Target, structural protein P5 from Gammaproteobacteria (possibly a single domain of it): MLHKAKQYTNLPRGIRNNNPLNIRENAGTDYQWEGERIKDDDPEFEEFTNPVYGIRAGARVLASYRRRGVVTLGDIIATWAPPTENDTESYINGVAQATGLQPYNTVEPNHYPALIAAMIRHENGIQPYSMELIRTGVALA

Starting binder, a nanobody of 115 residues: QLQLVESGGGLVQAGGSMRLSCAASRNIISYLMGWHRQAPGKQRELVAKIYEEYTVYADSVKGRFTISRDNTKNTVYLQMNSLKVEDTAVYYCAAQLIETYEEYWGQGTQVTVSS

This is the structural model for those sequences.
């Protein structure tokens, strides 16, 4: 059974935007993700009509990292959340603990659902989605 | 073992329409279903995917192609409108089981768009 996050006024930004991995909007480009909202209420971050498409977008970014050789858990998170803007070490440790992977382990595509769930919790403070919805977003990528 | 058989391909003039069908040997409700295509000398590429109400399209076909499914007939469709010569390819039906990542492929059906 797939669950969507309900719209609540006090939810974290990523959850409200159906963009739980906080994919940033590309200023000066017309690129549009599948399922992107037409109305832009958030000029900094992407907005999706359904969280499945926001999760798909995150999975496509992870796949792009893999094509570029960014494959260890530590390197993935450091690329996603660079230390100049984030507490990247804490992020890596939290994701490692949640997934059971070490920072030096290679992340294979079949790890993406668990990795994304851990990243969603880190990014938003909560992970409100069923694993079925997360797997669906990954499979649609 | 899931078996997939495509039909509906053939020759069509540019600007025309065609509908492909993919008949599955069993219930498809739990599968992510999709269409891929391979033009001569090119790698196979995604055209469209569907799971429940969620659909995804390649940029090159958005607005022209529509994927749909009828779970009571175990059939997936690809409605292709405003066809271009560049759409000429062998079209394959694919199924993926979400939980295990097992993939199943049809034999393909040729679509040829003449100018």
């Amino acid at each position: 059974m797939l669950h969507k996050a309900k719209q609540y006024t006090n939810l974290p930004r990523g959850i409200r935007n159906n963009n739980p991995l906080n994919i940033r909007e590309n200023a000066g480009t017309d690129y549009q993700w599948e399922g992107e909202r037409i109305k832009d209420d958030d000029p900094e971050f992407e907005e999706f009509t359904n969280p499945v498409y926001g999760i798909r977008a995150g999975a496509r970014v992870l796949a792009s990292y893999r094509r570029r050789g960014v494959v260890t858990l530590g390197d993935i998170i450091a690329t996603w959340a660079p230390p100049t803007e984030n507490d990247t070490e804490s992020y890596i440790n939290g994701v490692a603990q949640a997934t059971g992977l070490q920072p030096y382990n290679t992340v294979e595509p079949n790890h993406y659902p668990a990795l994304i769930a851990a990243m969603i919790r880190h990014e938003n403070g909560i992970q409100p989605y069923s694993m079925e919805l997360i797997r669906t977003g990954v499979a649609l990528a | 073992q899931l078996q997939l058989v495509e039909s509906g391909g053939g020759l069509v003039q540019a600007g025309g329409s065609m509908r492909l069908s993919c008949a599955a040997s069993r219930n498809i409700i739990s599968y992510l279903m999709g269409w891929h295509r391979q033009a001569p000398g090119k790698q196979r590429e995604l055209v469209a995917k569907i799971y429940e109400e969620y659909t995804v399209y390649a940029d090159s076909v958005k607005g022209r192609f529509t994927i749909s499914r009828d779970n009571t007939k175990n059939t997936v469709y690809l409605q292709m409108n405003s066809l271009k010569v560049e759409d000429t390819a062998v079209y394959y039906c694919a199924a993926q089981l979400i939980e295990t990542y097992e993939e199943y492929w049809g034999q393909g059906t040729q679509v040829t768009v003449s100018s």

The site was largely helical, comprising target V52, Y53 and R56 and the stretch from E132 to L140, together with loop residues such as E34, N50 and A141. The starting binder met it mainly through CDR2, with further contacts from L32 in CDR1, I98 in CDR3 and K62 in the framework. Residues are numbered sequentially along each chain, not by an antibody scheme. All structures and binding outcomes were computed, and none was measured. Each mutant was built on and compared with the best design so far, called the incumbent.

V56H replaced a CDR2 valine that lay against target R56 and L140. Compared with the starting design, it was predicted to reduce affinity sharply. The mutant could not be placed reliably on the target. A larger, polar ring may have fitted poorly between the target's leucine and the aliphatic stem of its arginine.

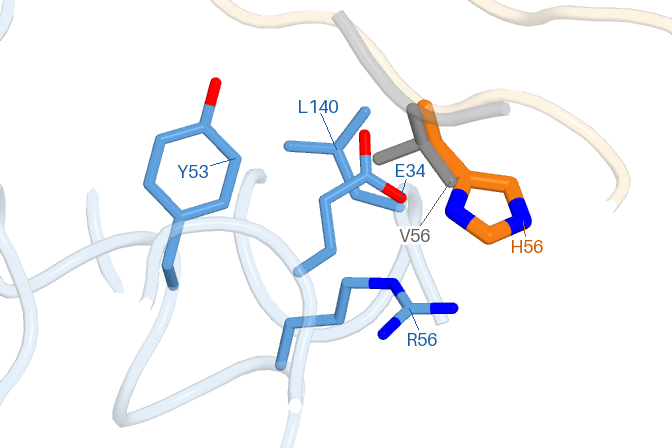
V56H near target E34, Y53, R56 and L140, with the old side chain in gray, the new one in orange and target residues in blue. The close-ups each come from a single predicted structure, whose polar contacts are dashed; the text counts only contacts that most of the models share.

Y54I altered a CDR2 tyrosine that contacted target N50, V52, Y53, T136 and L140. The substitution was about neutral for predicted affinity and was not retained. I54 kept target V52, Y53 and L140. Binder T55 lost its backbone hydrogen bond to target Y53, while binder I98 and Y101 gained packing with target T136 and P113, respectively. An aliphatic side chain apparently sufficed on this hydrophobic patch.

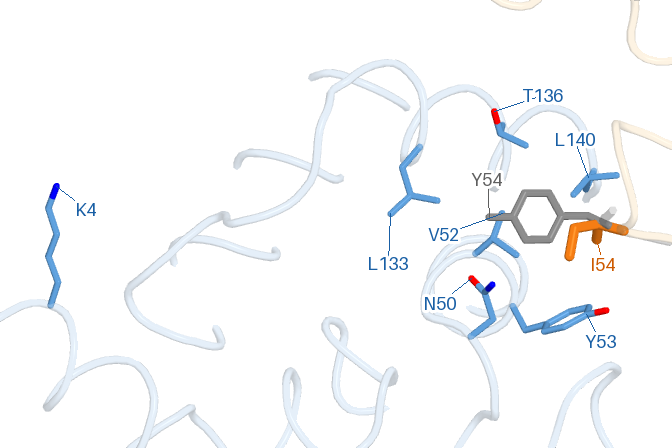
Y54I with target N50, V52, Y53, T136 and L140.

Y54K put lysine in place of the same tyrosine, over target V52, Y53 and L140. In this mutant, modelled binding was far weaker than in the incumbent. No dependable pose emerged, plausibly because burying a charge against a nonpolar surface is costly.

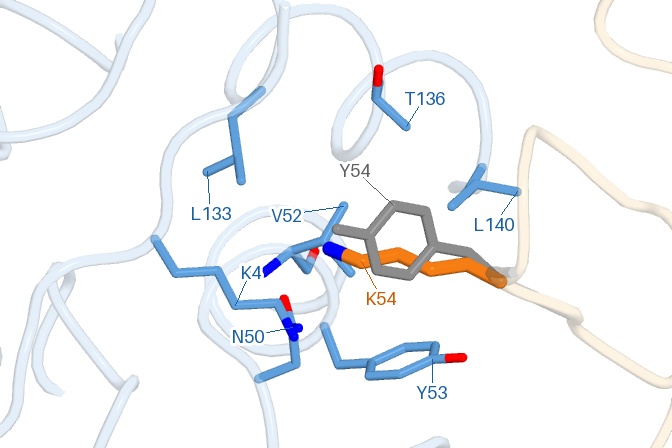
Y54K laid onto the incumbent's pose, beside target V52, Y53, T136 and L140.

Y101M changed a CDR3 tyrosine that only grazed target P109, N110 and P113. Introduced into the binder, it improved predicted affinity, and the mutant became the incumbent. M101 settled against target P109 and N110, while binder Y54 lost contact with target N50. The flexible methionine probably followed this surface more closely than a rigid ring could.

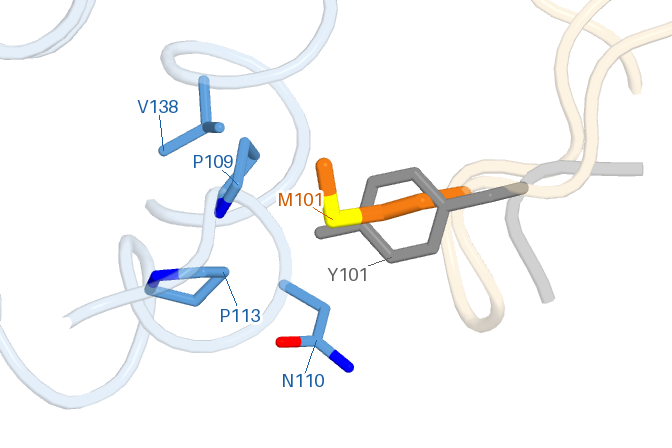
Y101M with target P109, N110, P113 and V138.

K49Q replaced a CDR2 lysine that hydrogen-bonded to the backbone of target A139 and rested on L140. Relative to the incumbent, it was predicted to lower affinity greatly. The resulting complex was too uncertain to assign contacts. Exposed carbonyls at the end of a helix favor a positive charge, which the shorter, neutral glutamine could not supply; this may explain the loss.

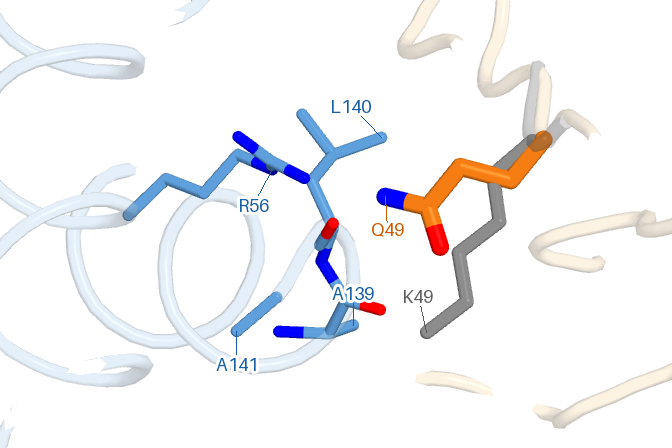
K49Q laid onto the incumbent's pose, beside target R56, A139, L140 and A141.

Y54N returned to the CDR2 tyrosine, now touching target V52, Y53, T136 and L140. The substitution severely reduced computed affinity and left no trustworthy binding geometry. Taken with the lysine and isoleucine results, this suggested that the position needed hydrophobic bulk, and that even an uncharged polar group served poorly.

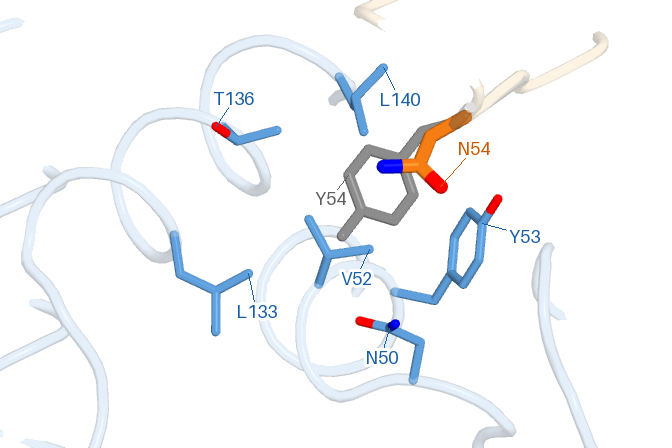
Y54N superimposed on the incumbent's pose, with target V52, Y53, T136 and L140.

Y54L+M101Y changed that tyrosine again and reverted the methionine lying against target P109 and N110. In the double mutant, predicted binding was weaker than in the incumbent. L54 held target V52, Y53 and L140, and Y101 held only N110. A backbone hydrogen bond from binder Y57 to target E34 disappeared, as did a close approach of like charges between binder E52 and target E132. Undoing the favorable Y101M could account for the decline, so the effect of leucine remained unresolved.

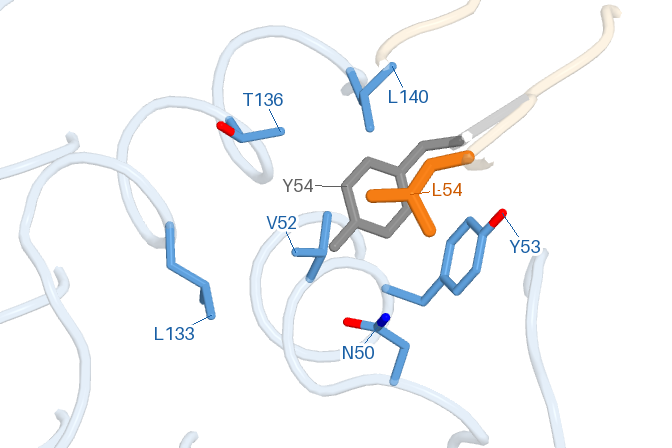
Y54L with target V52, Y53, T136 and L140.

Y54F+E99A removed the hydroxyl from the tyrosine on target V52, Y53, T136 and L140, and shortened a CDR3 glutamate that brushed target R135. Together the mutations gave a higher predicted affinity, and both were carried forward. F54 contacted target N50, V52, Y53 and L140, while A99 stayed peripheral. Binder Q96 gained target A139, binder I98 traded packing on target R135 for a backbone hydrogen bond to it, and binder M101 left target N110 and reached R135. The bond between binder Y57 and target E34 was lost. A less polar ring, a resettled CDR3 or both may have helped, but neither mutation was tested alone.

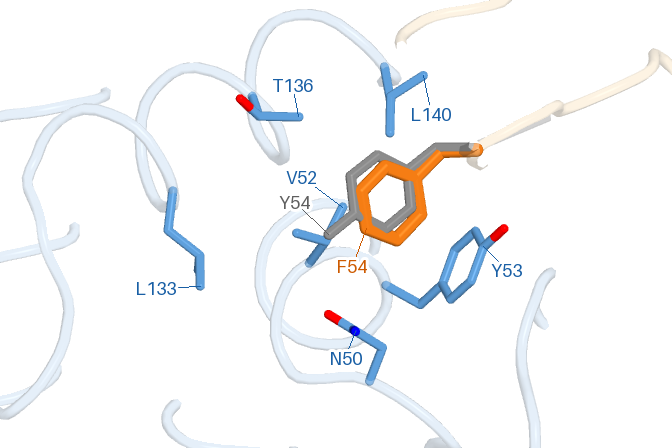
Y54F with target N50, V52, Y53, T136 and L140.

M101V shortened the methionine, which by then lay across target P113, R135, V138 and A139. Against the incumbent, it was predicted to cut affinity substantially. V101 made no lasting target contact. Binder Q96 lost target A139, and binder I98 exchanged its backbone hydrogen bond for packing on target R135 and T136. Valine was probably too short to reach the patch and steady the loop.

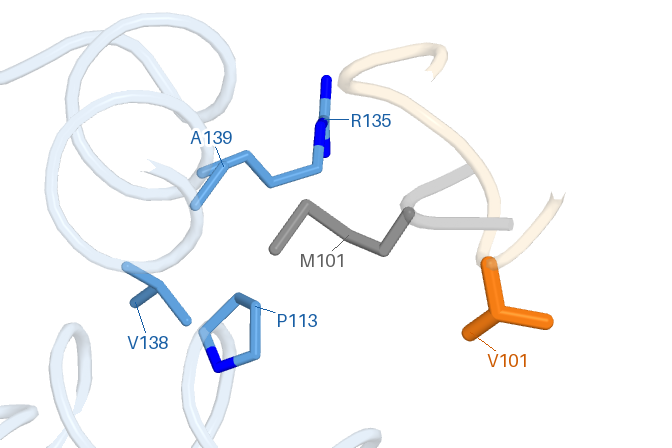
M101V with target P113, R135, V138 and A139.

Y51W enlarged a CDR2 tyrosine that hydrogen-bonded to target E132 and leaned on T136. The substitution reduced predicted affinity. W51 retained target T136 but not the hydrogen bond, and binder F54 lost target L140. The indole lacked the tyrosine hydroxyl, and its bulk may also have disturbed the neighboring packing.

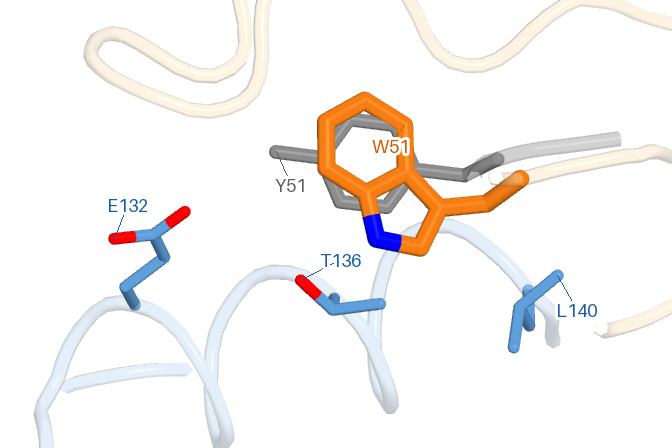
Y51W with target E132, T136 and L140.

I98L changed the CDR3 isoleucine that formed a backbone hydrogen bond with target R135. In this mutant, binding was computed to be weaker than in the incumbent. L98 lost that bond and lay against target T136. Binder M101 lost target P113, although binder T55 gained a backbone hydrogen bond to target Y53. The β-branched isoleucine may have held CDR3 in a more suitable conformation.

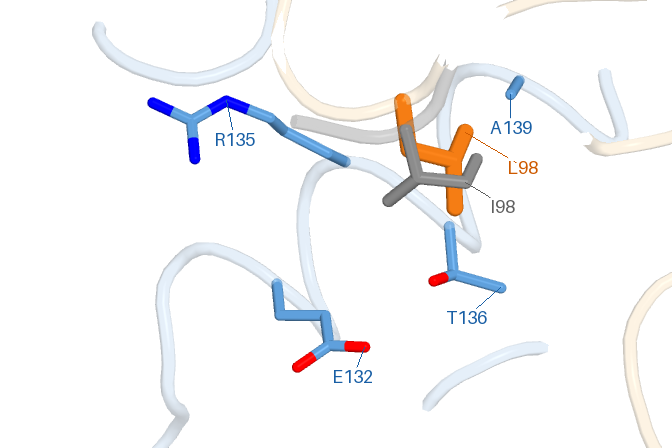
I98L with target E132, R135, T136 and A139.

V56N placed an amide where the CDR2 valine touched target E34, R56 and L140. Introduced into the binder, it badly compromised predicted affinity. N56 formed a hydrogen bond to the backbone of target L140, but the valine's packing was gone. Binder K49 also lost its bond to the backbone of target A141, binder K62 its salt bridge with target E34, and binder Q96 its contact with target A139. The new polar bond apparently could not compensate for the wider disruption.

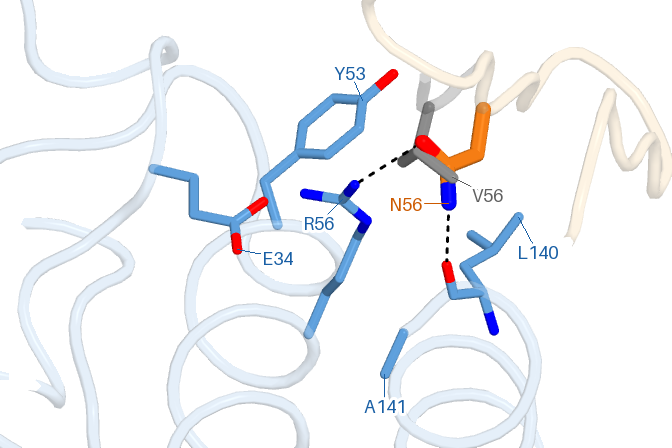
V56N with target E34, R56, L140 and A141.

A99S added a hydroxyl to the CDR3 alanine at the fringe of target R135. It was predicted to roughly preserve affinity, and the incumbent stood. S99 remained just as peripheral, although binder M101 lost target P113. With so little contact, the position seemed to accept either small side chain.

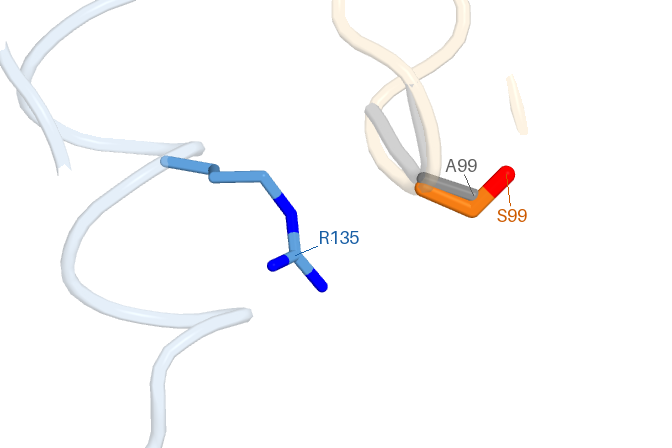
A99S beside target R135.

M101G removed the side chain spanning target P113, R135, V138 and A139. The substitution greatly lowered modelled affinity. G101 had no persistent contact, binder Q96 lost target A139, and binder I98 lost its backbone hydrogen bond to target R135. The same losses had accompanied valine, supporting the idea that methionine's reach anchored the surrounding loop.

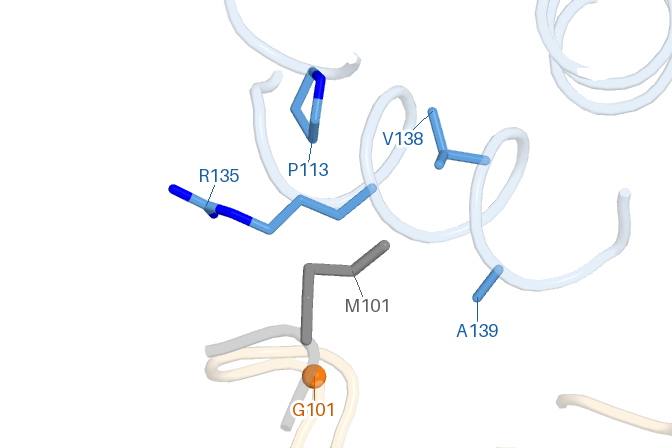
M101G with target P113, R135, V138 and A139.

T55M+V56H changed adjacent CDR2 residues, a threonine that skimmed target E34 and Y53 and the valine seated on target E34, R56 and L140. In this mutant, expected binding was much weaker than in the incumbent. M55 made only glancing contact with target E34, as did H56 with R56 and L140. The salt bridge from binder K62 to target E34 was lost, along with the contact of binder Q96 with target A139. Histidine was the likelier cause, given its earlier effect alone; T55M was not isolated.

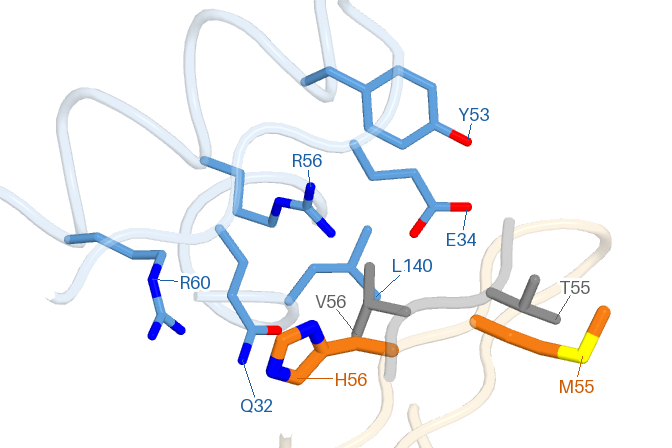
T55M+V56H with target E34, Y53, R56 and L140.

L32A truncated a CDR1 leucine that rested on target A139 and L140. The mutation gave an improved predicted affinity and was adopted into the incumbent. A32 scarcely reached target A139, and binder V56 lost its packing with target L140. These losses did not explain the gain, though relief of crowding was one possibility.

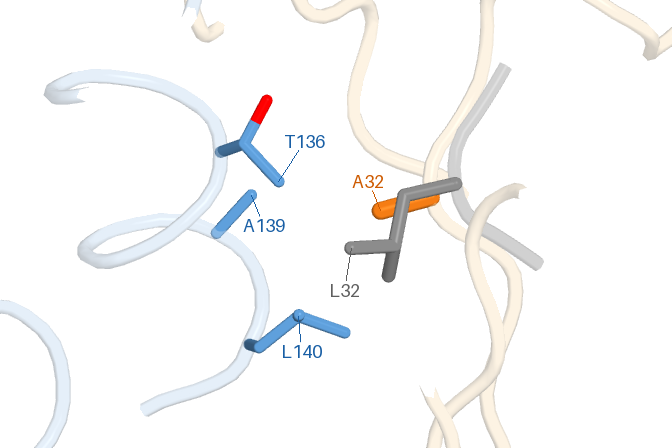
L32A with target T136, A139 and L140.

Q96Y replaced the CDR3 glutamine lying against target A139. Compared with the incumbent, it was predicted to reduce affinity. Y96 made only marginal contact with that alanine, and other contacts were unchanged. The stiff ring probably could not sit as closely as the flexible glutamine.

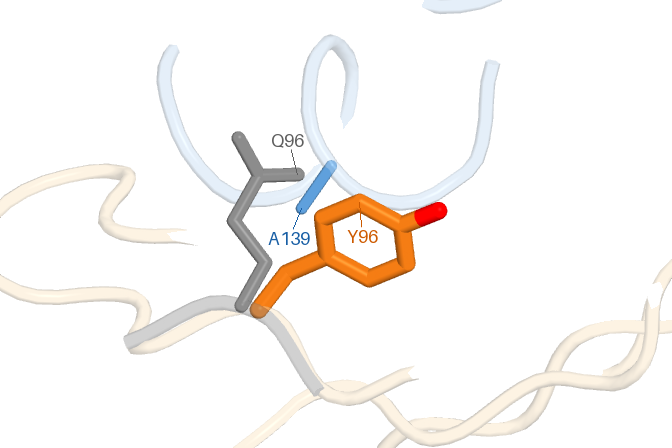
Q96Y beside target A139.

V56Y put an aromatic ring in place of the valine, which now contacted target E34 and R56. The substitution reduced computed affinity by a wide margin. Y56 kept only target R56. Along with the histidine and asparagine results, this implied that the position needed a side chain both compact and nonpolar.

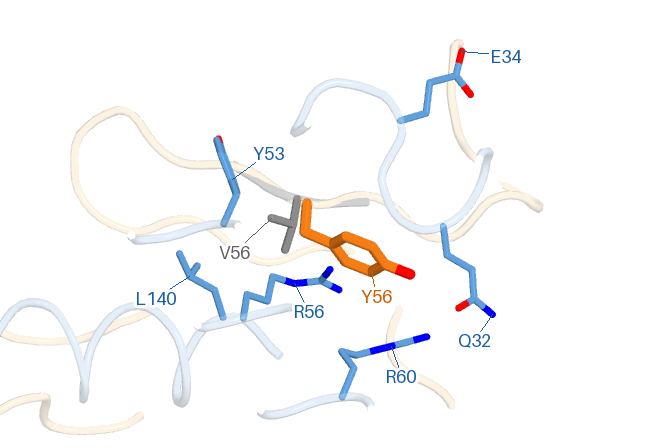
V56Y with target E34, Y53, R56, R60 and L140.

The best design overall carried L32A+Y54F+E99A+Y101M. Its interface was modelled with confidence, and it was predicted to bind far better than the starting nanobody.

Final sequence: QLQLVESGGGLVQAGGSMRLSCAASRNIISYAMGWHRQAPGKQRELVAKIYEEFTVYADSVKGRFTISRDNTKNTVYLQMNSLKVEDTAVYYCAAQLIATMEEYWGQGTQVTVSS

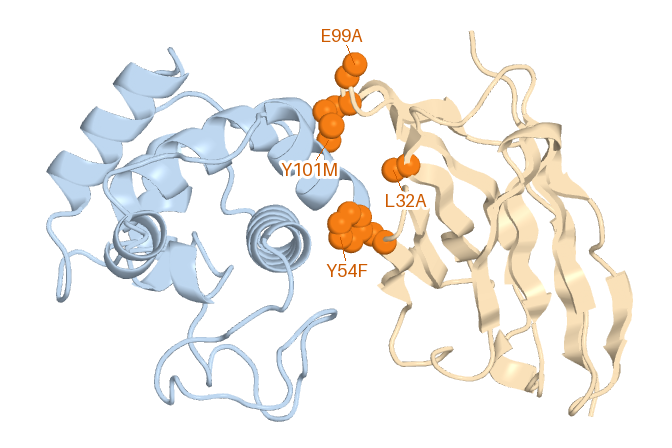
The whole final complex, with the target in pale blue, the binder in pale orange and side chains that differ from the start as orange spheres.

For this target, the predictions favored an interface carried by CDR2 and supported by CDR3. In CDR2, they favored lysine at 49 to bond with the backbone of target A139 and A141, tyrosine over tryptophan at 51 against target T136, and a compact valine at 56 against target E34 and R56. Binder position 54 called for a hydrophobic side chain over target V52, Y53 and L140; the best design had phenylalanine, and isoleucine had roughly matched tyrosine. Framework K62 supplied a salt bridge to target E34, although it was never varied.

In CDR3, the predictions favored a long, flexible methionine at 101 across target P113, R135, V138 and A139, with isoleucine at 98 and glutamine at 96. Small residues suited binder positions 32 and 99. The largest predicted penalties, and so the changes most worth avoiding, came from lysine or asparagine at 54, polar or bulky residues at 56, short residues at 101, and replacing K49 with glutamine.